# Varying a minibinder against a bacterial nucleoside triphosphate pyrophosphatase

The target was a bacterial nucleoside triphosphate pyrophosphatase.

Target sequence: MILGADTVVVLDGEILGKPADAAQARRMLRRLSGRTHQVHTAVCLVRAPQHVAAEALETALVTFRDLDEREIQDYIAWGEPFDKAGGYGIQGRASKFVSGLEGSYSNVVGLPVERVAEILKPLLGSEPV

Starting binder sequence: MTGYLIEERDANGRPRLAIYLVDAERRTIERIPSDGQEELDYSEDLVAEARRNALFELEVRLN

In silico complex, binder last:
């Protein structure tokens, strides 16, 4: 059985992908600064080729405090943004950017653990005693 | 990657779920509880323990 997960960061109805360079990362972080954005993770269980056994969508709202230019550039200089949607990962140095989180932390990480367990549960039936 | 869904105990002894992501090619283990994310030191013993304790073993693909 295969579990697929895909995470996107959305601000003003626009998907913020992975930044290609430091300039793009800076623009993304400046846009997120002082605002609330959405993080959506879609999960899909595939049992056989092209057979979807279950799927779910988990959404979180993440609020950044106001960021100054220096802290944005320091974060980018560490190199973390370039493999992350929206130019940040919630664990580590960007945790100090977050002033609010509504929803699942593991969803923002990119793998909503409890939702994944929920969609797997029917495949277990009753849990063994 | 291979994902192992495991029931753990939190700091207060309460049950909670985590997924252990094992990439044997890159030799990485990442632990994802509901409230965190932690990279663990790769060892074959840890992989074997995760497999033994898993509620589910999944092939995992992330985008």
């Amino acid at each position: 059985m295969i579990l697929g997960a895909d995470t996107v960061v959305v601000l003003d109805g626009e998907i913020l992908g992975k930044p290609a360079d430091a300039a793009q990362a800076r623009r993304m972080l400046r846009r997120l600064s002082g605002r609330t954005h959405q993080v959506h993770t879609a999960v899909c269980l595939v049992r056989a080729p092209q057979h979807v056994a279950a799927e779910a969508l988990e959404t979180a709202l993440v609020t950044f405090r106001d960021l100054d230019e220096r802290e944005i550039q320091d974060y980018i200089a560490w190199g973390e943004p370039f493999d992350k949607a929206g130019g940040y990962g919630i664990q580590g140095r960007a945790s100090k950017f977050v002033s609010g989180l509504e929803g699942s932390y593991s969803n923002v990480v990119g793998l909503p653990v409890e939702r994944v367990a929920e969609i797997l549960k029917p495949l277990l039936g009753s849990e063994p005693v | 990657m291979t994902g192992y869904l495991i029931e753990e105990r939190d700091a207060n002894g309460r049950p909670r779920l985590a997924i252990y992501l094992v990439d044997a090619e890159r030799r990485t283990i990442e632990r994802i509880p509901s409230d965190g994310q932690e990279e663990l030191d790769y060892s074959e013993d840890l992989v074997a323990e995760a497999r033994r304790n898993a509620l589910f073993e999944l092939e995992v693909r992330l985008n």

All structures and effects on binding described here were computed, not measured.

## The hydrophobic patch and the paired strands

The first variant, p.Ile19Ala + p.Gln37Lys + p.Glu59Gln, was predicted to bind more weakly than the starting binder, which remained the reference. On the binder's second strand, Ile19 had rested against the target's Leu111, Val113 and Val116, whereas alanine only grazed the first two. Lys37 added a backbone hydrogen bond to target Gln91, and Gln59 kept the backbone pairing with target Met1 and Leu3. Lost hydrophobic packing was the likeliest cause, although the mutations were not separated.

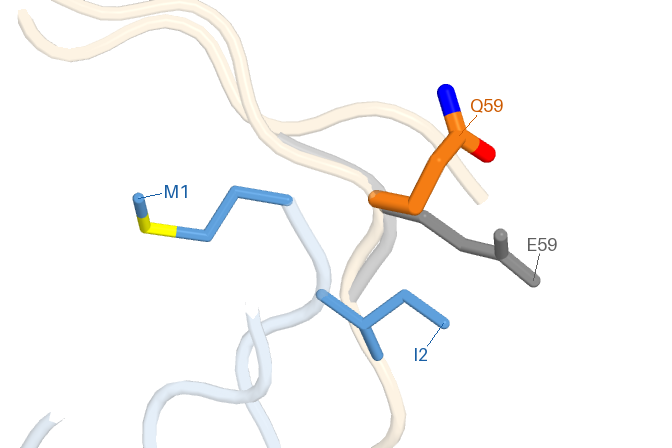
The p.Glu59Gln site beside target Met1 and Ile2, with the old side chain in gray, the new one in orange and target residues in blue. The close-ups each come from a single predicted structure, whose polar contacts are dashed; a bond that most other predictions lack is treated as absent in the text.

The calculation strongly disfavored p.Pro33Phe + p.Gln37His + p.Val60Trp, and the variant was dropped. In the reference, binder Pro33 had skimmed target Ser106 and Val113, Gln37 had lain against target Gln91 and Val109, and Val60 against target Leu3. The variant had no reliable placement on the target. The larger rings may have crowded the interface, but none could be singled out.

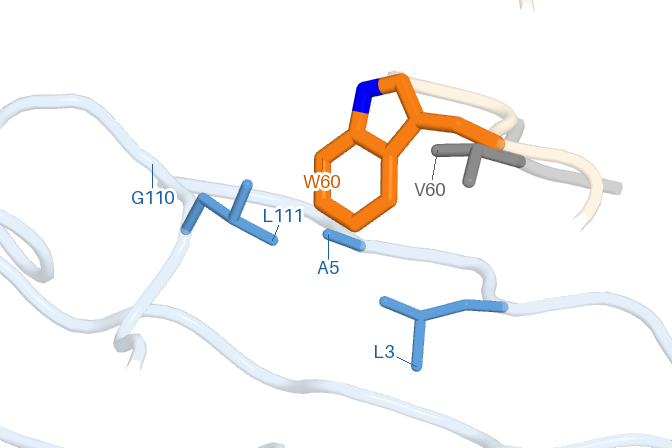
The p.Val60Trp site with target Leu3, Ala5, Gly110 and Leu111.

On its own, p.Ile32Leu came out behind in the prediction and was not kept. Isoleucine on the binder's third strand had contacted target Val109, Leu111 and Val113, while leucine retained only Leu111. The two side chains are equally large but branch at different carbons, so leucine's shape apparently fitted less well in this setting.

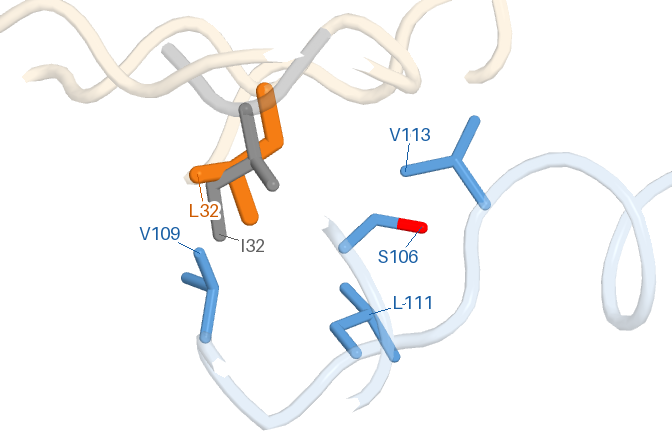
The p.Ile32Leu site among target Ser106, Val109, Leu111 and Val113.

With p.Asn63Lys, predicted binding was essentially unchanged, and the reference stayed. Both versions of the binder's terminal residue made a backbone hydrogen bond with target Ala5 and lay against target Asp6. Lysine formed no salt bridge with that aspartate, which may explain why the added charge brought nothing.

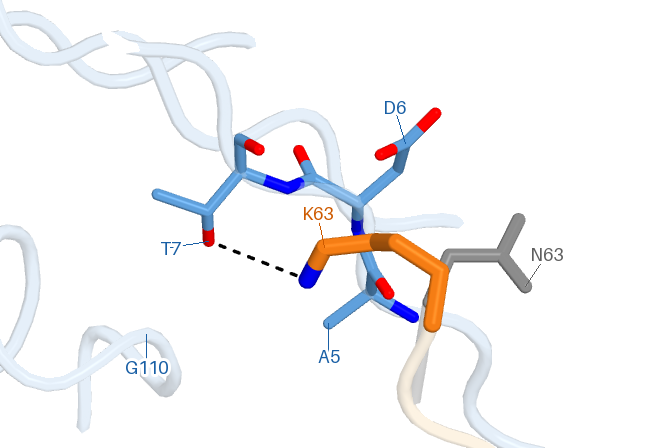
The p.Asn63Lys site near target Ala5, Asp6, Thr7 and Gly110.

## The target's helical surface

The p.Leu17Tyr variant was predicted to bind more tightly and became the reference. Leucine on the binder's second strand had only brushed target Val113 and Ala117. Tyrosine settled against Glu114, Ala117 and Lys121 of the same helix and made a backbone hydrogen bond to Glu114. Binder Leu5 also gained contact with target Leu120. A broad ring with a polar tip plausibly suited this surface, where a small alanine lies between long charged side chains.

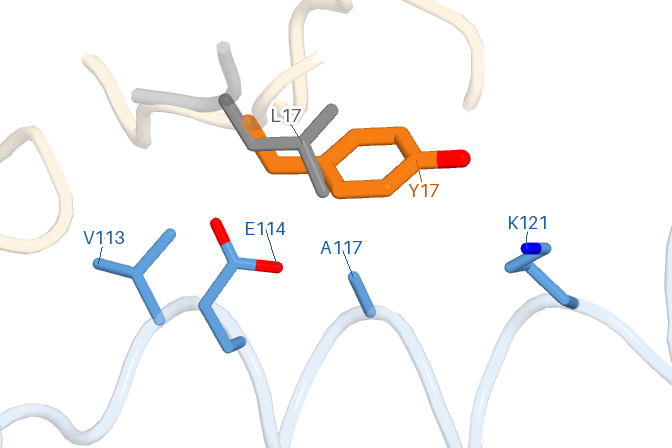
The p.Leu17Tyr site with target Val113, Glu114, Ala117 and Lys121.

Predicted binding fell sharply with p.Leu5Ser + p.Gly36Phe + p.Asn63His, which was discarded. Binder Leu5 had covered target Ala117 and Leu120, Gly36 had sat just within reach of target Tyr105 and Val109, and Asn63 had paired with target Ala5. No dependable complex emerged for the variant. Serine would cover less hydrophobic surface and phenylalanine would need far more room than glycine, so either could have contributed.

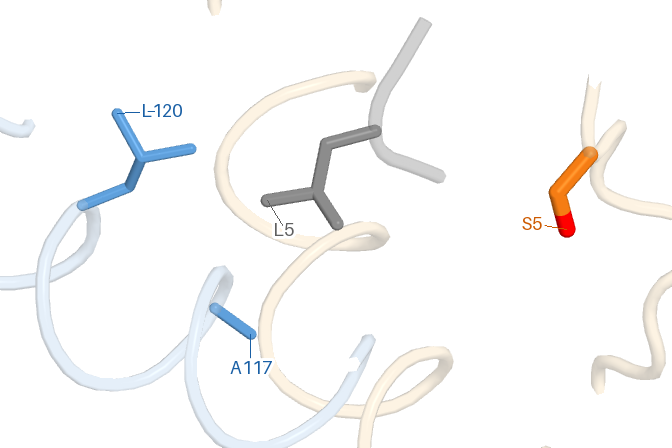
The p.Leu5Ser site by target Ala117 and Leu120, with the variant laid onto the reference pose.

Next, p.Ile32Leu + p.Pro33Val + p.Arg61Tyr came out ahead in the prediction, and all three mutations entered the reference alongside Tyr17. Binder Leu32 now reached target Ser106 as well as Val109, Leu111 and Val113. Val33, like proline, made only slight contact, and Tyr61 preserved arginine's packing against target Ile2 and its backbone bonds with target Leu3 and Ala5.

Elsewhere, binder Ser34 gained a backbone bond with target Tyr105, Leu62 met target Leu111, and Asn63 hydrogen-bonded to target Asp6. Ser34 lost contact with target Glu114, and Gln37 with target Val109. Replacing the rigid proline may have let the strand settle differently, but no mutation could take sole credit. Leucine at position 32 had been disfavored alone, so its value seemed to depend on the surrounding sequence.

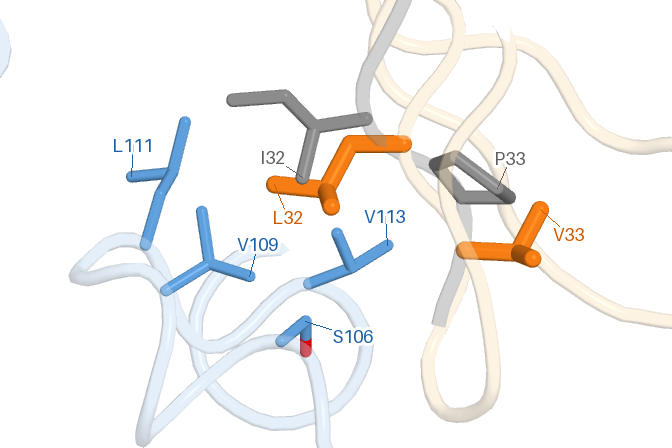
The p.Ile32Leu and p.Pro33Val sites with target Ser106, Val109, Leu111 and Val113.

The mutation p.Ala18Phe was predicted to be harmful and was left out. Phenylalanine, like alanine, hardly reached target Val113, while neighboring binder Tyr17 lost its hydrogen bond to target Glu114. Adjacent side chains on a strand point in opposite directions, so the ring probably acted indirectly, perhaps by shifting the strand.

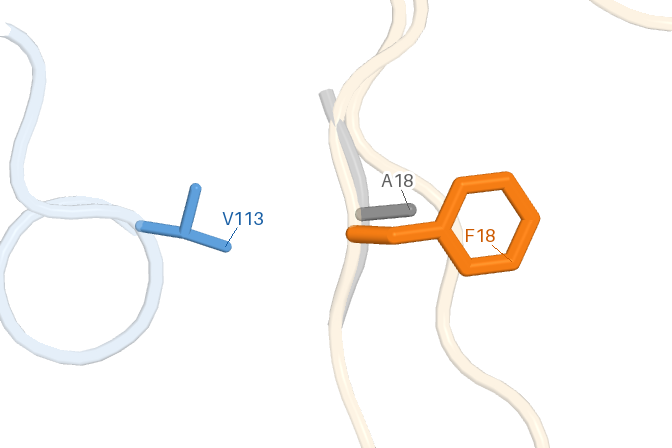
The p.Ala18Phe site near target Val113.

## The margins and center of the contact area

The variant p.Arg16Asn + p.Gly36Tyr + p.Asn63Trp fell far behind the reference in the prediction and was set aside. Binder Arg16 and Gly36 had been marginal contacts for target Glu114 and Tyr105, respectively. Asn63 had by now made backbone bonds with target Ala5 and Thr7 and further hydrogen bonds with target Asp6 and Lys18. The variant could not be placed with confidence, leaving both the loss of those polar contacts and bulk at position 36 as possible causes.

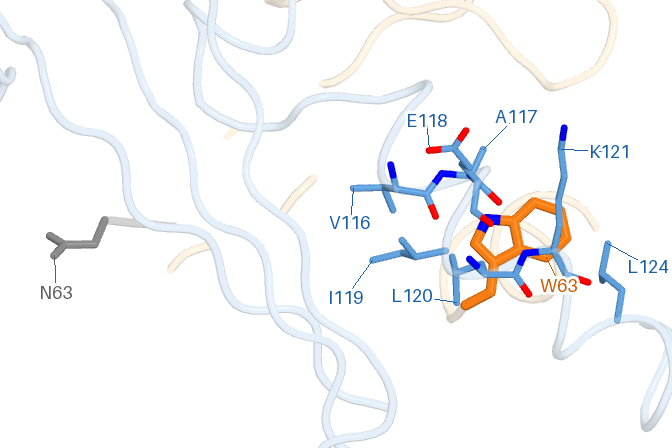
The p.Asn63Trp site, with the variant laid onto the reference pose and target residues including Val116, Ala117, Leu120 and Leu124 drawn.

Predicted binding was reduced by p.Ile19Thr, so isoleucine stayed. Threonine kept contact with target Leu111 but gave up Val113 and Val116, and binder Leu5 lost target Leu120. Threonine branches like isoleucine but is shorter and polar. Together with the earlier alanine variant, this suggested that the patch needed a full-sized hydrophobic side chain.

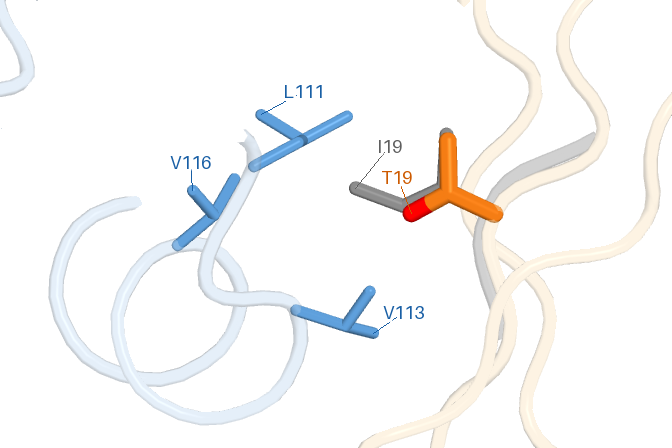
The p.Ile19Thr site against target Leu111, Val113 and Val116.

For p.Gly36Leu + p.Leu55Tyr + p.Val60Trp, the prediction was much weaker binding, and the reference was retained. Binder Gly36 had lain near target Tyr105, Leu55 had grazed target Leu124 and Val129, and Val60 had contacted target Leu3. No credible bound arrangement was found. Both variants carrying Trp60 had fared badly, but each included other enlargements, so its own effect remained unknown.

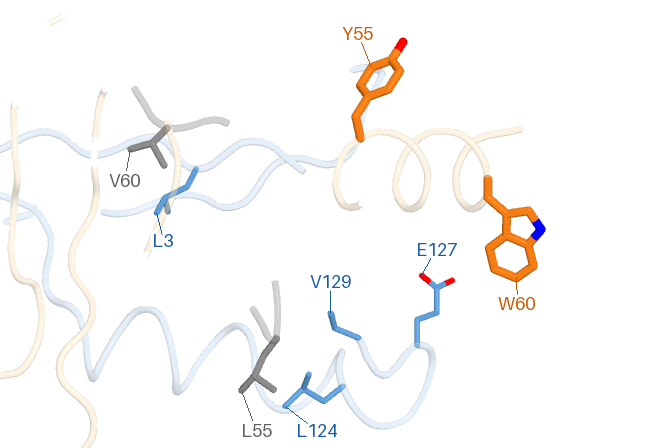
The p.Leu55Tyr and p.Val60Trp sites with target Leu3, Leu124, Glu127 and Val129, the variant being laid onto the reference pose.

The single mutation p.Gly36Ile was strongly disfavored by the calculation and was not adopted. Glycine on the binder's fourth strand had scarcely met target Tyr105, yet replacing it was enough to leave the complex without a trustworthy pose. The position might have lacked room for a large side chain, or needed a backbone conformation that favors glycine. Either reading also fitted the variants with phenylalanine, tyrosine and leucine there.

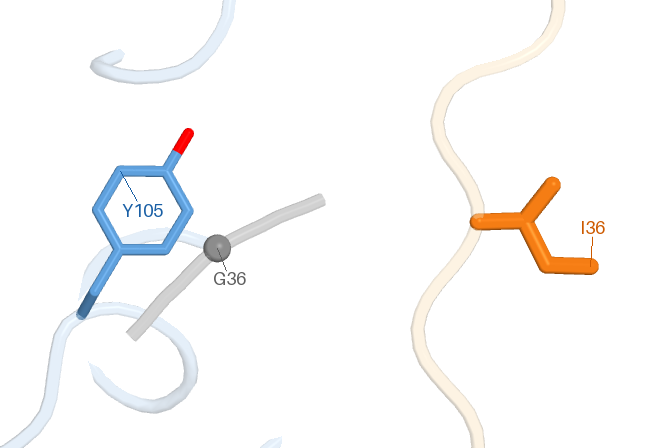
The p.Gly36Ile site beside target Tyr105, with the variant laid onto the reference pose.

## Across the binder's sheet and its loops

The combination p.Leu5Trp + p.Leu32Ile + p.Glu59Lys was predicted to bind far more weakly and went no further. Binder Trp5 kept target Leu120 but exchanged Ala117 for Val113 and Val116. Ile32 lost target Ser106 and Val109, and Lys59 kept its backbone bonds but no longer lay against target Ile2.

Binder Tyr17 also parted from target Glu114, and Ile19 from target Val116. New contacts from binder Ser34 to target Glu114 and from binder Phe56 to target Met1 evidently did not compensate. Tryptophan may have intruded on its neighbors' space, though its effect was not isolated.

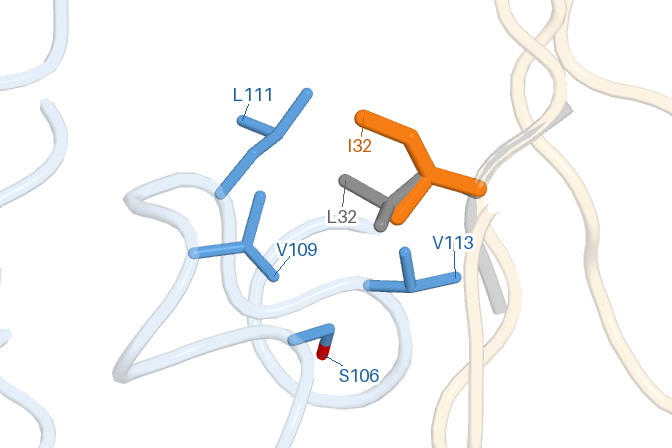
The p.Leu32Ile site among target Ser106, Val109, Leu111 and Val113.

A large drop in predicted binding followed p.Arg16Asn + p.Gly36Phe + p.Glu59Met, leaving the reference in place. Binder Arg16 had made little contact with target Glu114, while Glu59 had paired with target Met1 and Leu3. The variant's position on the target was unresolved. Replacing Gly36 could have accounted for this by itself, so little was learned about the other two mutations.

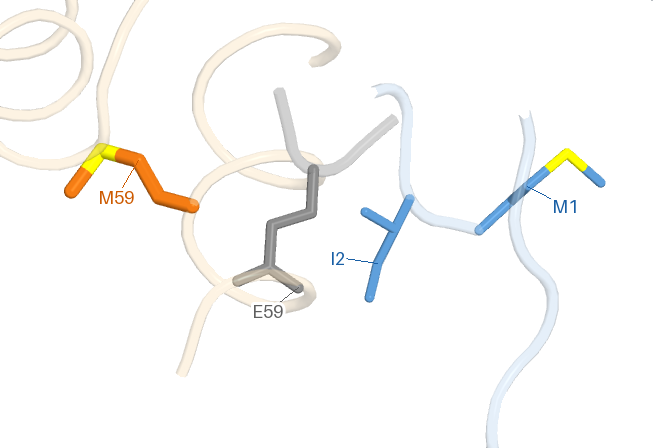
The p.Glu59Met site by target Met1 and Ile2, with the variant laid onto the reference pose.

The variant p.Ala18Leu + p.Ala54Tyr + p.Asn63Asp was predicted to be very harmful to binding and was not carried forward. Binder Asp63 kept its backbone bonds and formed a salt bridge with target Lys18, but put a negative charge beside target Asp6, formerly a hydrogen-bond partner. Tyr54 made no lasting contact where alanine had brushed target Val129. Binder Leu18 still only skimmed target Val113, and, as with phenylalanine there, Tyr17 lost its hydrogen bond to target Glu114. Charge repulsion and that lost bond may both have mattered.

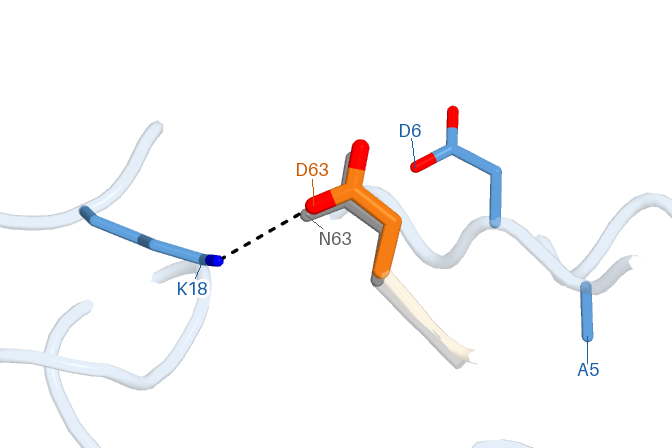
The p.Asn63Asp site with target Ala5, Asp6 and Lys18.

The prediction found p.Arg16Lys harmless but no better, so arginine remained. Both side chains, on the binder's second strand, stayed at the fringe of target Glu114. The swap preserved the positive charge and had little contact to disturb.

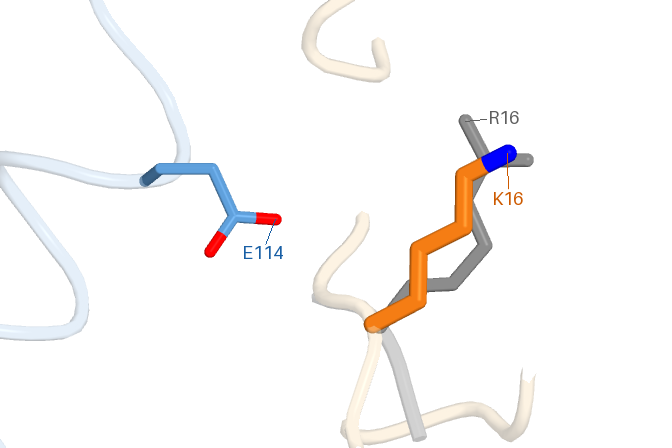
The p.Arg16Lys site near target Glu114.

With p.Asp35Glu + p.Gln37Met + p.Ala54Ile, predicted binding was reduced, and the reference stood. Binder Met37 still lay against target Gln91 but lacked glutamine's hydrogen bond to it. In the binder's loops, Glu35 stayed as marginal to target Tyr105 as aspartate had been, and Ile54 lost alanine's slight contact with target Val129. The missing hydrogen bond was a plausible but unproven cause.

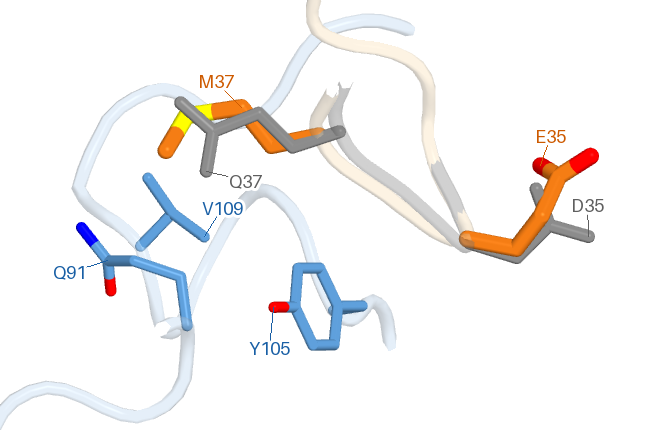
The p.Gln37Met and p.Asp35Glu sites with target Gln91, Tyr105 and Val109.

## What the target wants from a binder

The best design carried p.Leu17Tyr + p.Ile32Leu + p.Pro33Val + p.Arg61Tyr. It came out far ahead of the starting binder in the prediction, with a confidently modelled interface.

Final binder sequence: MTGYLIEERDANGRPRYAIYLVDAERRTIERLVSDGQEELDYSEDLVAEARRNALFELEVYLN

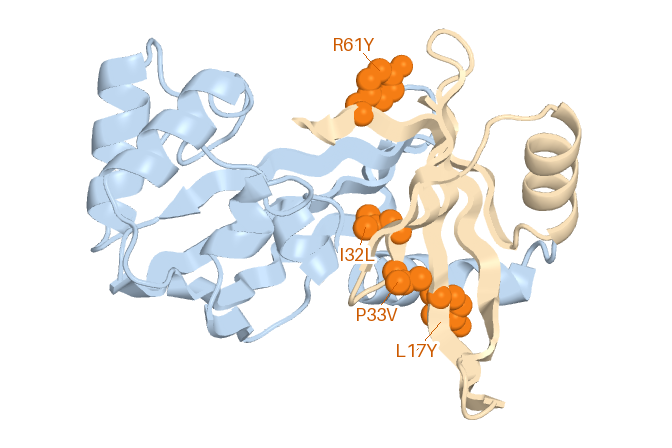
The final complex, with the target in pale blue, the binder in pale orange and side chains that differ from the start as orange spheres.

The predictions favored a binder that combined strand pairing with hydrophobic cover. Binder residues 59, 61 and 63 bonded through their backbones to target Met1, Leu3, Ala5 and Thr7. Binder Leu5, Ile19, Leu21, Leu32, Phe56, Leu58, Val60 and Leu62 covered nonpolar surface, chiefly target Leu3, Leu111 and the helix from Val113 to Leu124. Position 19 needed a substantial hydrophobic side chain, while leucine at 32 was favored only in the design that also had Val33 and Tyr61.

At the edges, the clearest single predicted gain came from binder Tyr17, lying along target Glu114, Ala117 and Lys121. The best design also kept Ser34 paired with the backbone of target Tyr105 and Ser106, and neutral amides at 37 and 63 for hydrogen bonds to target Gln91, Asp6 and Lys18.

The predictions argued most firmly against bulky replacements for binder Gly36, and also against enlarging Ala18 or making Ile19 smaller or polar. Serine or tryptophan at 5, tryptophan at 60 and aspartate at 63 appeared only in disfavored combinations, so the case for avoiding them was less certain.